# Designing a minibinder against a Gordonia soli minor tail protein

The target is the minor tail protein from Gordonia soli.

Target sequence: MRLMQIVSAPPPVQAIAFDQAAGATATNADASVTMTTPACTLIIAVSNNIIGSASVTVDGVAPTLLGTSGNMRLYTATVAAGSHTITTTGGGSWRTLIVTAYTGVTTVSGLVTANASSTTPSVTPTGSGVLAVGAFLGPNVSAAGTTSNGDIRAKQASANTSYNLAMADRASTPVSLTQASAAWNGAGVWLS

Starting binder sequence: MSDLTDALSRLQDEIAASNPDEMSFVARRAPADPSPASPLREVEATVAGRVLRYRLEDGRLREI

Every structure here, and every gain, loss or tie, comes from computation rather than measurement.

## The N-terminus and the pairing strand

We begin with S2N, in the loop ahead of the binder's first helix, where S2 makes no lasting contact with the target. Predicted binding is essentially unchanged, so the starting design remains our baseline. The asparagine only grazes target I152, probably too lightly to matter.

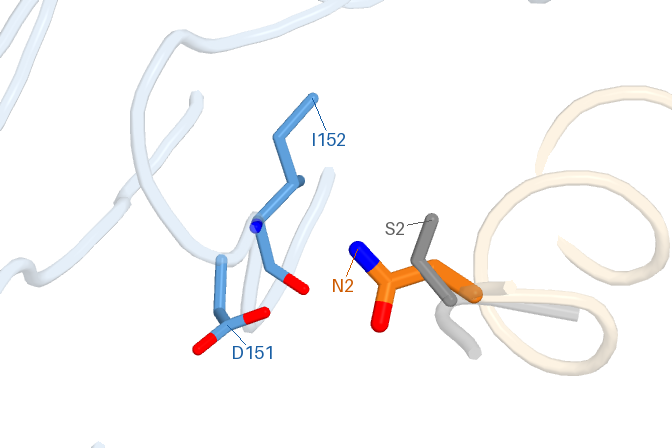
S2N near target D151 and I152, with the old side chain in gray, the new one in orange and target residues in blue. Only one of the repeated predictions is pictured each time, with dashes for its possible hydrogen bonds; only those that persist from model to model count as bonds in the text.

Round two combines R28Q and R29H. R28 ends the binder's first strand and has no stable contact, while R29, in the following loop, forms a salt bridge with target D19 and hydrogen-bonds to its backbone. The pair ranks far worse, and the model cannot place the binder reliably. Histidine is shorter than arginine and mostly neutral, so a lost salt bridge is plausible, but we cannot separate the two edits.

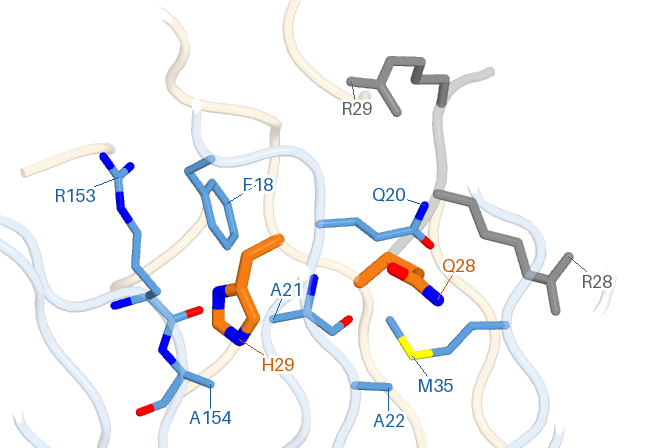
R28Q and R29H laid onto the earlier pose, near target F18, Q20, A21 and R153.

Next is V26I, on the same strand, where the valine rests against target A22. Predicted binding is reduced. Isoleucine still reaches that alanine, but binder F25 loses its packing on target A22 and G23. The extra bulk may nudge the neighboring ring out of place.

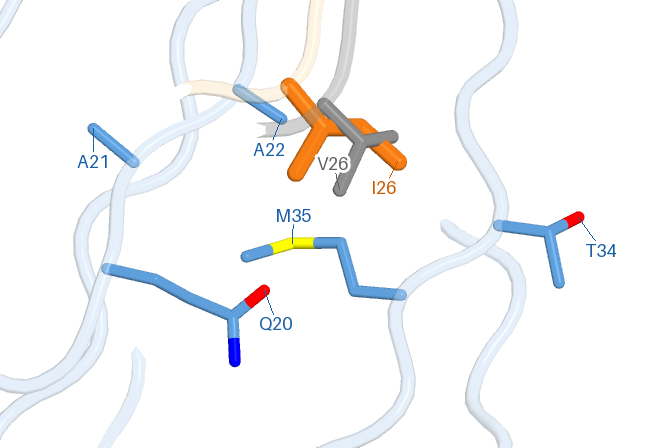
V26I beside target A21, A22 and T34.

Now we try R29S alone, replacing the arginine that holds target D19 by both charge and backbone. This design underperforms in silico. Serine keeps no regular contact with the target, which suggests that the position needs arginine's reach, its positive charge, or both.

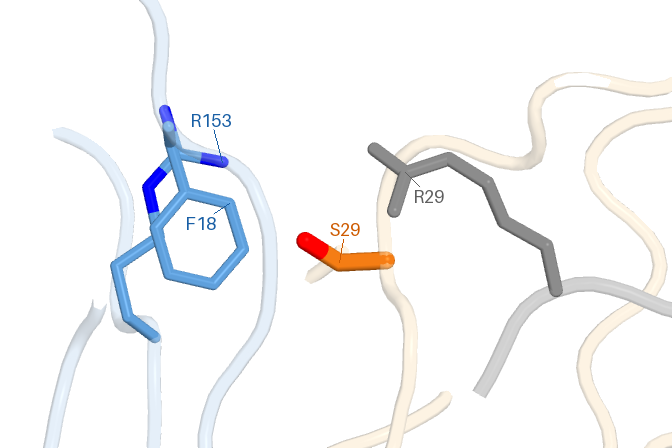
R29S near target F18 and R153, with the old binder laid onto the new pose.

Round five is D21Y, just before the strand, where binder D21 shares a backbone hydrogen bond with target T27. The variant is predicted to bind better and becomes the baseline. Tyrosine keeps that bond, and over in the helix, binder D6 gains a hydrogen bond to the backbone of target G145. The ring makes no clear contact of its own, so the local contacts do not explain the gain.

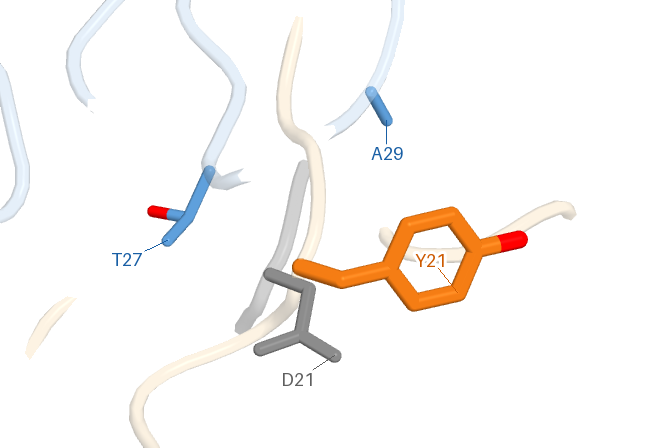
D21Y beside target T27 and A29.

## The middle of the strand and its neighbors

F25L and V26N come together. Binder F25 pairs its backbone with target G23 and packs against target Q156, while binder V26 leans on target A22. Predicted binding is sharply reduced, with no trustworthy pose. Either edit could be responsible: leucine gives up a broad, flat ring, and asparagine is polar and less suited to a strand than valine.

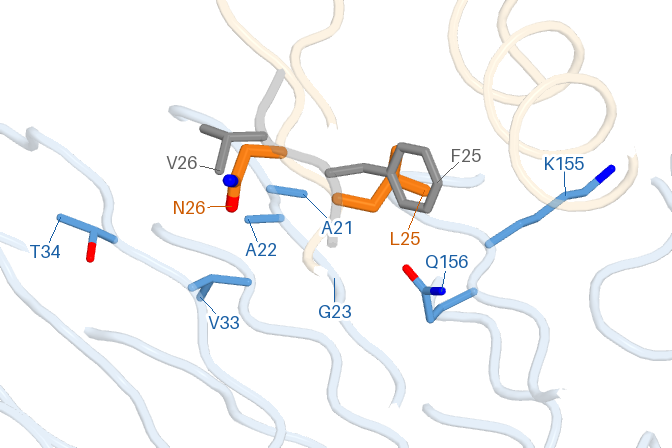
F25L and V26N laid onto the earlier pose, near target A22, G23 and Q156.

Round seven brings M23I and A30S. Binder M23 both pairs with the backbone of target T25 and packs against that residue; binder A30, in a loop, has no settled contact. The design ranks far worse, and its placement is uncertain. Position 23 is the natural suspect because it sits in the interface, though this round alone cannot establish that.

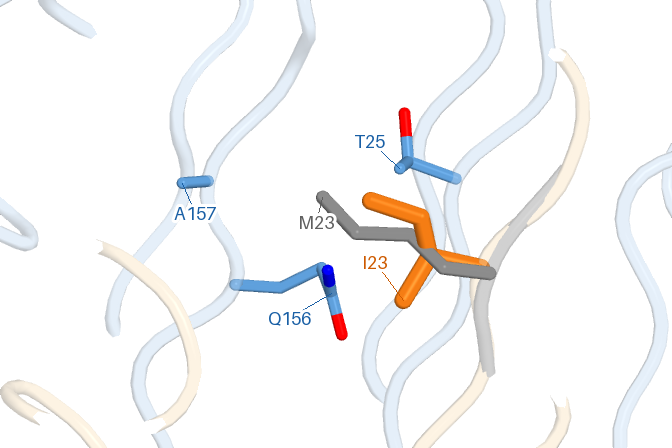
M23I near target T25, Q156 and A157.

We then take M23I by itself, changing only the residue that lies against target T25. It heavily underperforms in silico, again without a dependable pose, so this edit is enough to account for the previous result. Isoleucine usually suits strands, but it branches right beside the backbone. That may crowd target T25 where the unbranched methionine fits.

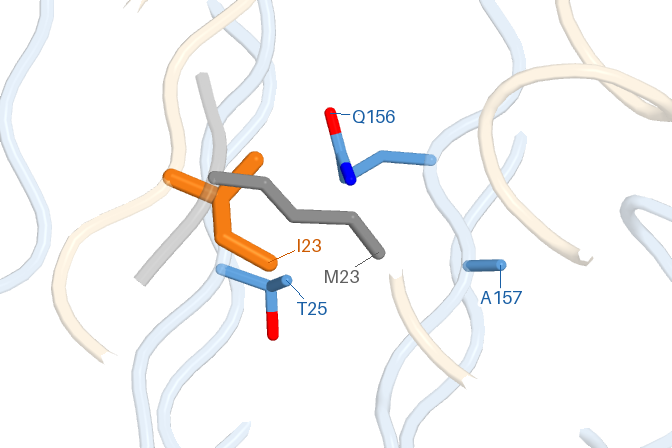
M23I on its own, with target T25, Q156 and A157.

In round nine, M23I is joined by S24T, at a serine that packs against target A24. The combination is predicted to bind far worse, and no convincing pose emerges. Threonine does not rescue the isoleucine, and we learn little about its own effect.

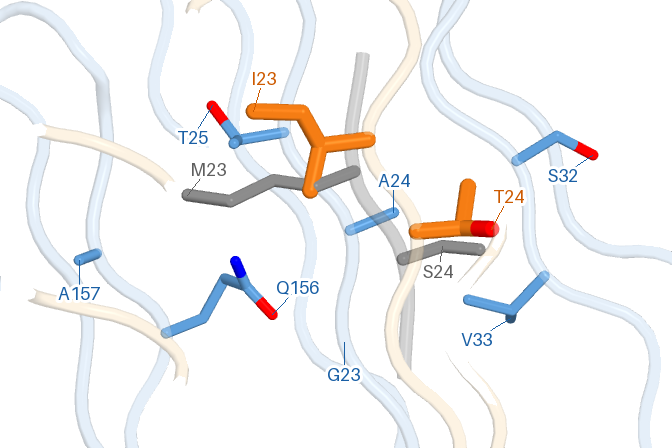
M23I and S24T laid onto the earlier pose, near target A24, T25, V33 and Q156.

T5N and S24H span the helix and the strand. Binder T5 nestles against target I152 and K155, and binder S24 against target A24. Predicted binding is greatly reduced, and the model settles on no reliable arrangement. Asparagine lacks threonine's methyl group for nonpolar packing, and histidine may be too large for the serine's place, but neither edit is isolated.

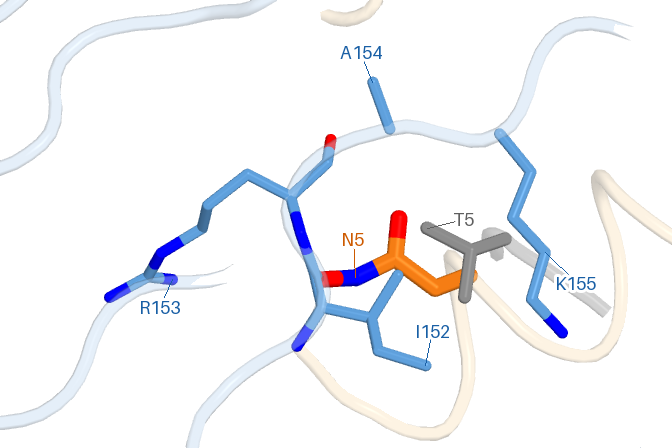
T5N near target I152, R153, A154 and K155.

## The ends and center of the strand

Round eleven is R28K, at an arginine that just brushes target T34 in the current baseline. The lysine version ranks worse. It brushes target Q20 instead, and binder Y21 picks up packing on target A157. With the charge preserved and the contacts so faint, the reason for the loss is unclear.

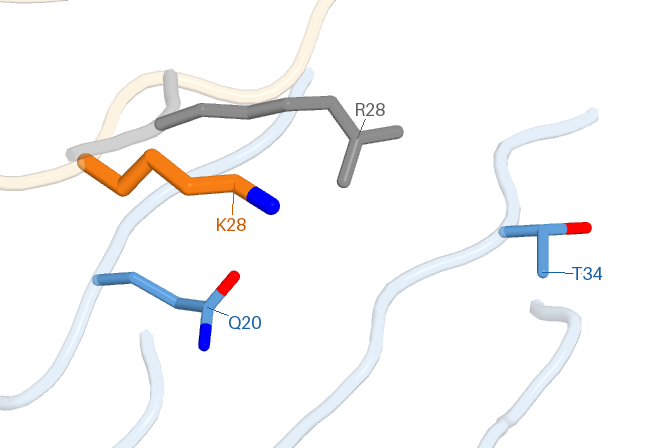
R28K near target Q20 and T34.

Next, Y21D restores the original aspartate, and E22A shortens its neighbor. Binder Y21 holds the backbone bond to target T27, while binder E22 only skims target T25 and A26. This pair outperforms the baseline in silico and takes its place. D21 keeps the backbone bond, and the new alanine packs on target A26.

Only E22A now separates us from the starting design, which we have improved on twice in succession, so the alanine probably deserves the credit. A methyl group may suit this small nonpolar contact better than a long, charged side chain.

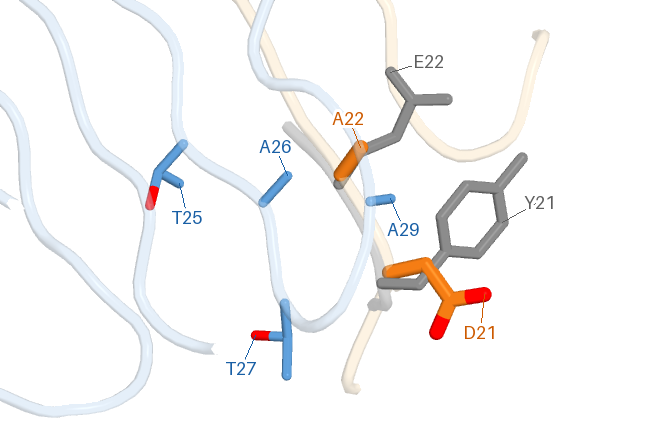
Y21D and E22A beside target T25, A26, T27 and A29.

Round thirteen is M23Y, at the methionine that pairs with and packs on target T25. Predicted binding is improved, and we carry the tyrosine forward. It preserves both interactions and adds a hydrogen bond to target Q156. Binder F25 regains its packing on target A22 and G23, while binder V26 loses touch with target A22.

Tyrosine is larger than isoleucine, so size alone does not explain this position. Like methionine, it leaves the backbone through an unbranched carbon, and its hydroxyl can reach a polar partner farther away.

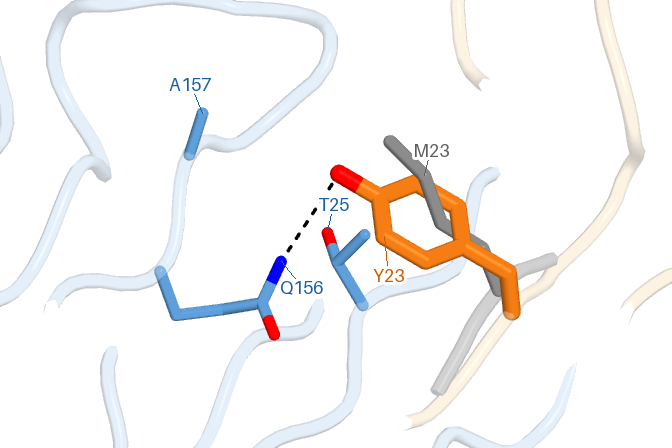
M23Y with target T25, Q156 and A157.

## The helix and the flanking loops

L8G and D21S are tried together. Binder L8, in the helix, makes glancing contact with target K155, and binder D21 supplies the backbone bond to target T27. The result is predicted to bind worse. Serine retains that bond, but glycine has no lasting contact. Binder Q12 gains a hydrogen bond to target Q156, while binder D6 loses its bond to target G145. Glycine could loosen the helix, although we cannot rule out an effect of the serine.

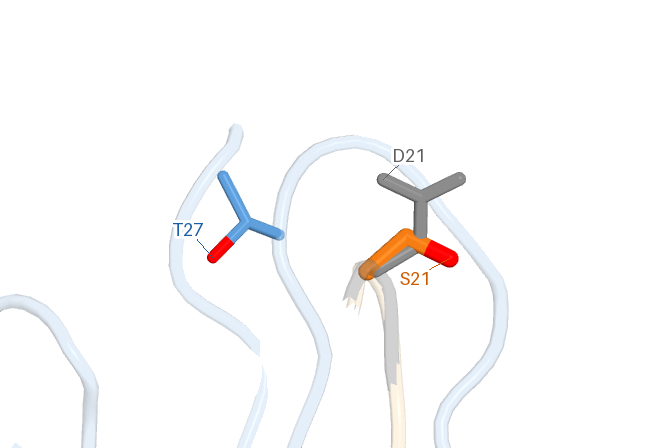
D21S beside target T27.

Then comes N19G, in the loop leading toward the strand, where binder N19 has no consistent target contact. The ranking is about level, and we keep the baseline. Glycine makes no contact either, and the loop seems to tolerate the added flexibility.

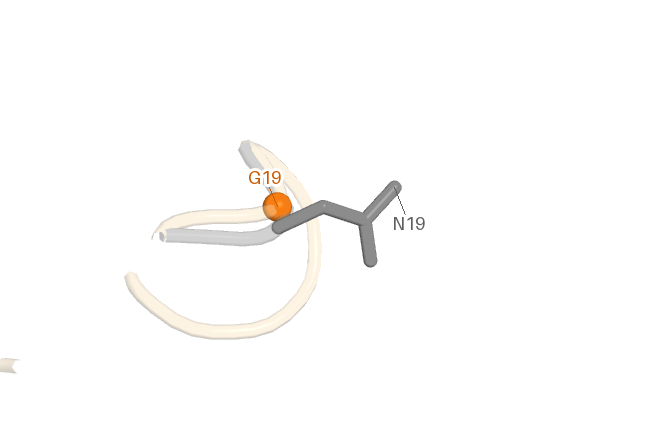
N19G, with no target residue close enough to be drawn.

Round sixteen pairs M1F with A22I. Binder M1 lightly touches target S148, and binder A22 sits against target A26. The design ranks far worse. Phenylalanine packs on target D151, and isoleucine meets target A29 instead of A26. Binder V26 recovers its contact with target A22, but binder D6 loses target A144 and G145, and binder S24 loses target V33. The added bulk may shift the whole binder, though we cannot say which edit drives that.

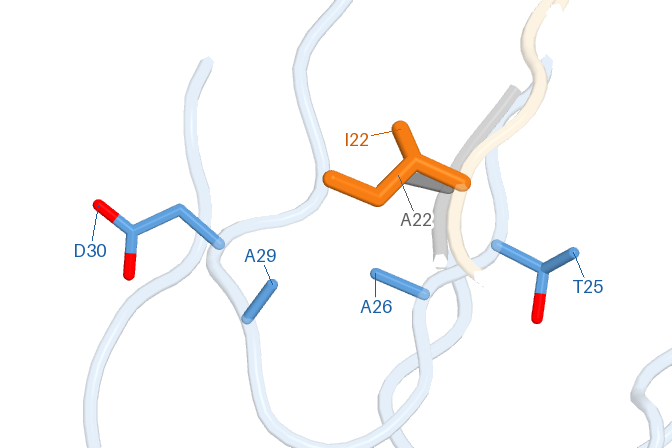
A22I near target T25, A26, A29 and D30.

Now consider Q12S, in the helix. The glutamine hydrogen-bonds to the backbone of target K155 and A157 and packs on target Q156. Predicted binding is much reduced. Serine merely grazes target Q156 and A157, apparently too short to make the same bonds. The losses spread: binder D6 lets go of target G145, Y23 of target Q156, and F25 of target A22, although binder V26 picks up that alanine. Q12 therefore seems to help position both helix and strand.

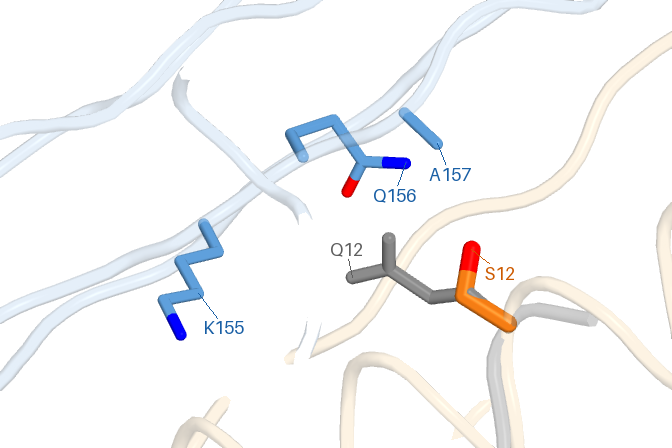
Q12S near target K155, Q156 and A157.

## What this target wants from a binder

The best design comes from round thirteen. It carries E22A and M23Y, ranks far better than the start, and has a confidently predicted interface.

Final binder sequence: MSDLTDALSRLQDEIAASNPDAYSFVARRAPADPSPASPLREVEATVAGRVLRYRLEDGRLREI

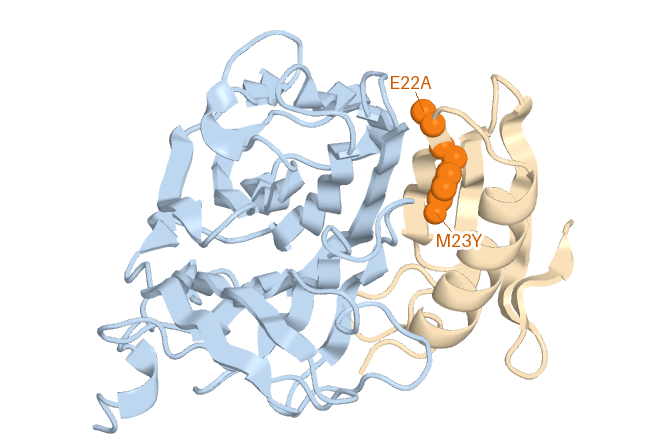
The whole final complex, with the target in pale blue, the binder in pale orange and side chains that differ from the start as orange spheres.

The predictions favor a strand that runs along the target's own, with the backbone of binder positions 21, 23, 25 and 27 bonded to target T27, T25, G23 and A21. On that strand, they favor a small alanine at 22 and a tyrosine at 23 that packs on target T25 and reaches Q156. The best design also keeps a small S24, an aromatic F25, and valine rather than isoleucine at 26. Beyond the strand, a long, positive R29 meets target D19, and binder L40 packs on target F18.

On the helix, the predictions favor glutamine at 12, long enough to bond with the backbone of target K155 and A157. Binder T5 packs on target I152, D6 forms a salt bridge with target K155, and S9 and R10 lie against target A144, though none of these is tested alone.

The predictions argue most clearly against isoleucine at binder position 23, serine at 12 or 29, and even the conservative V26I and R28K. Bulk at 22 or 24, a smaller side chain at 25 and glycine in the helix are suspect, but only from paired edits. Loop positions 2 and 19 tolerate the edits tried, with no predicted gain.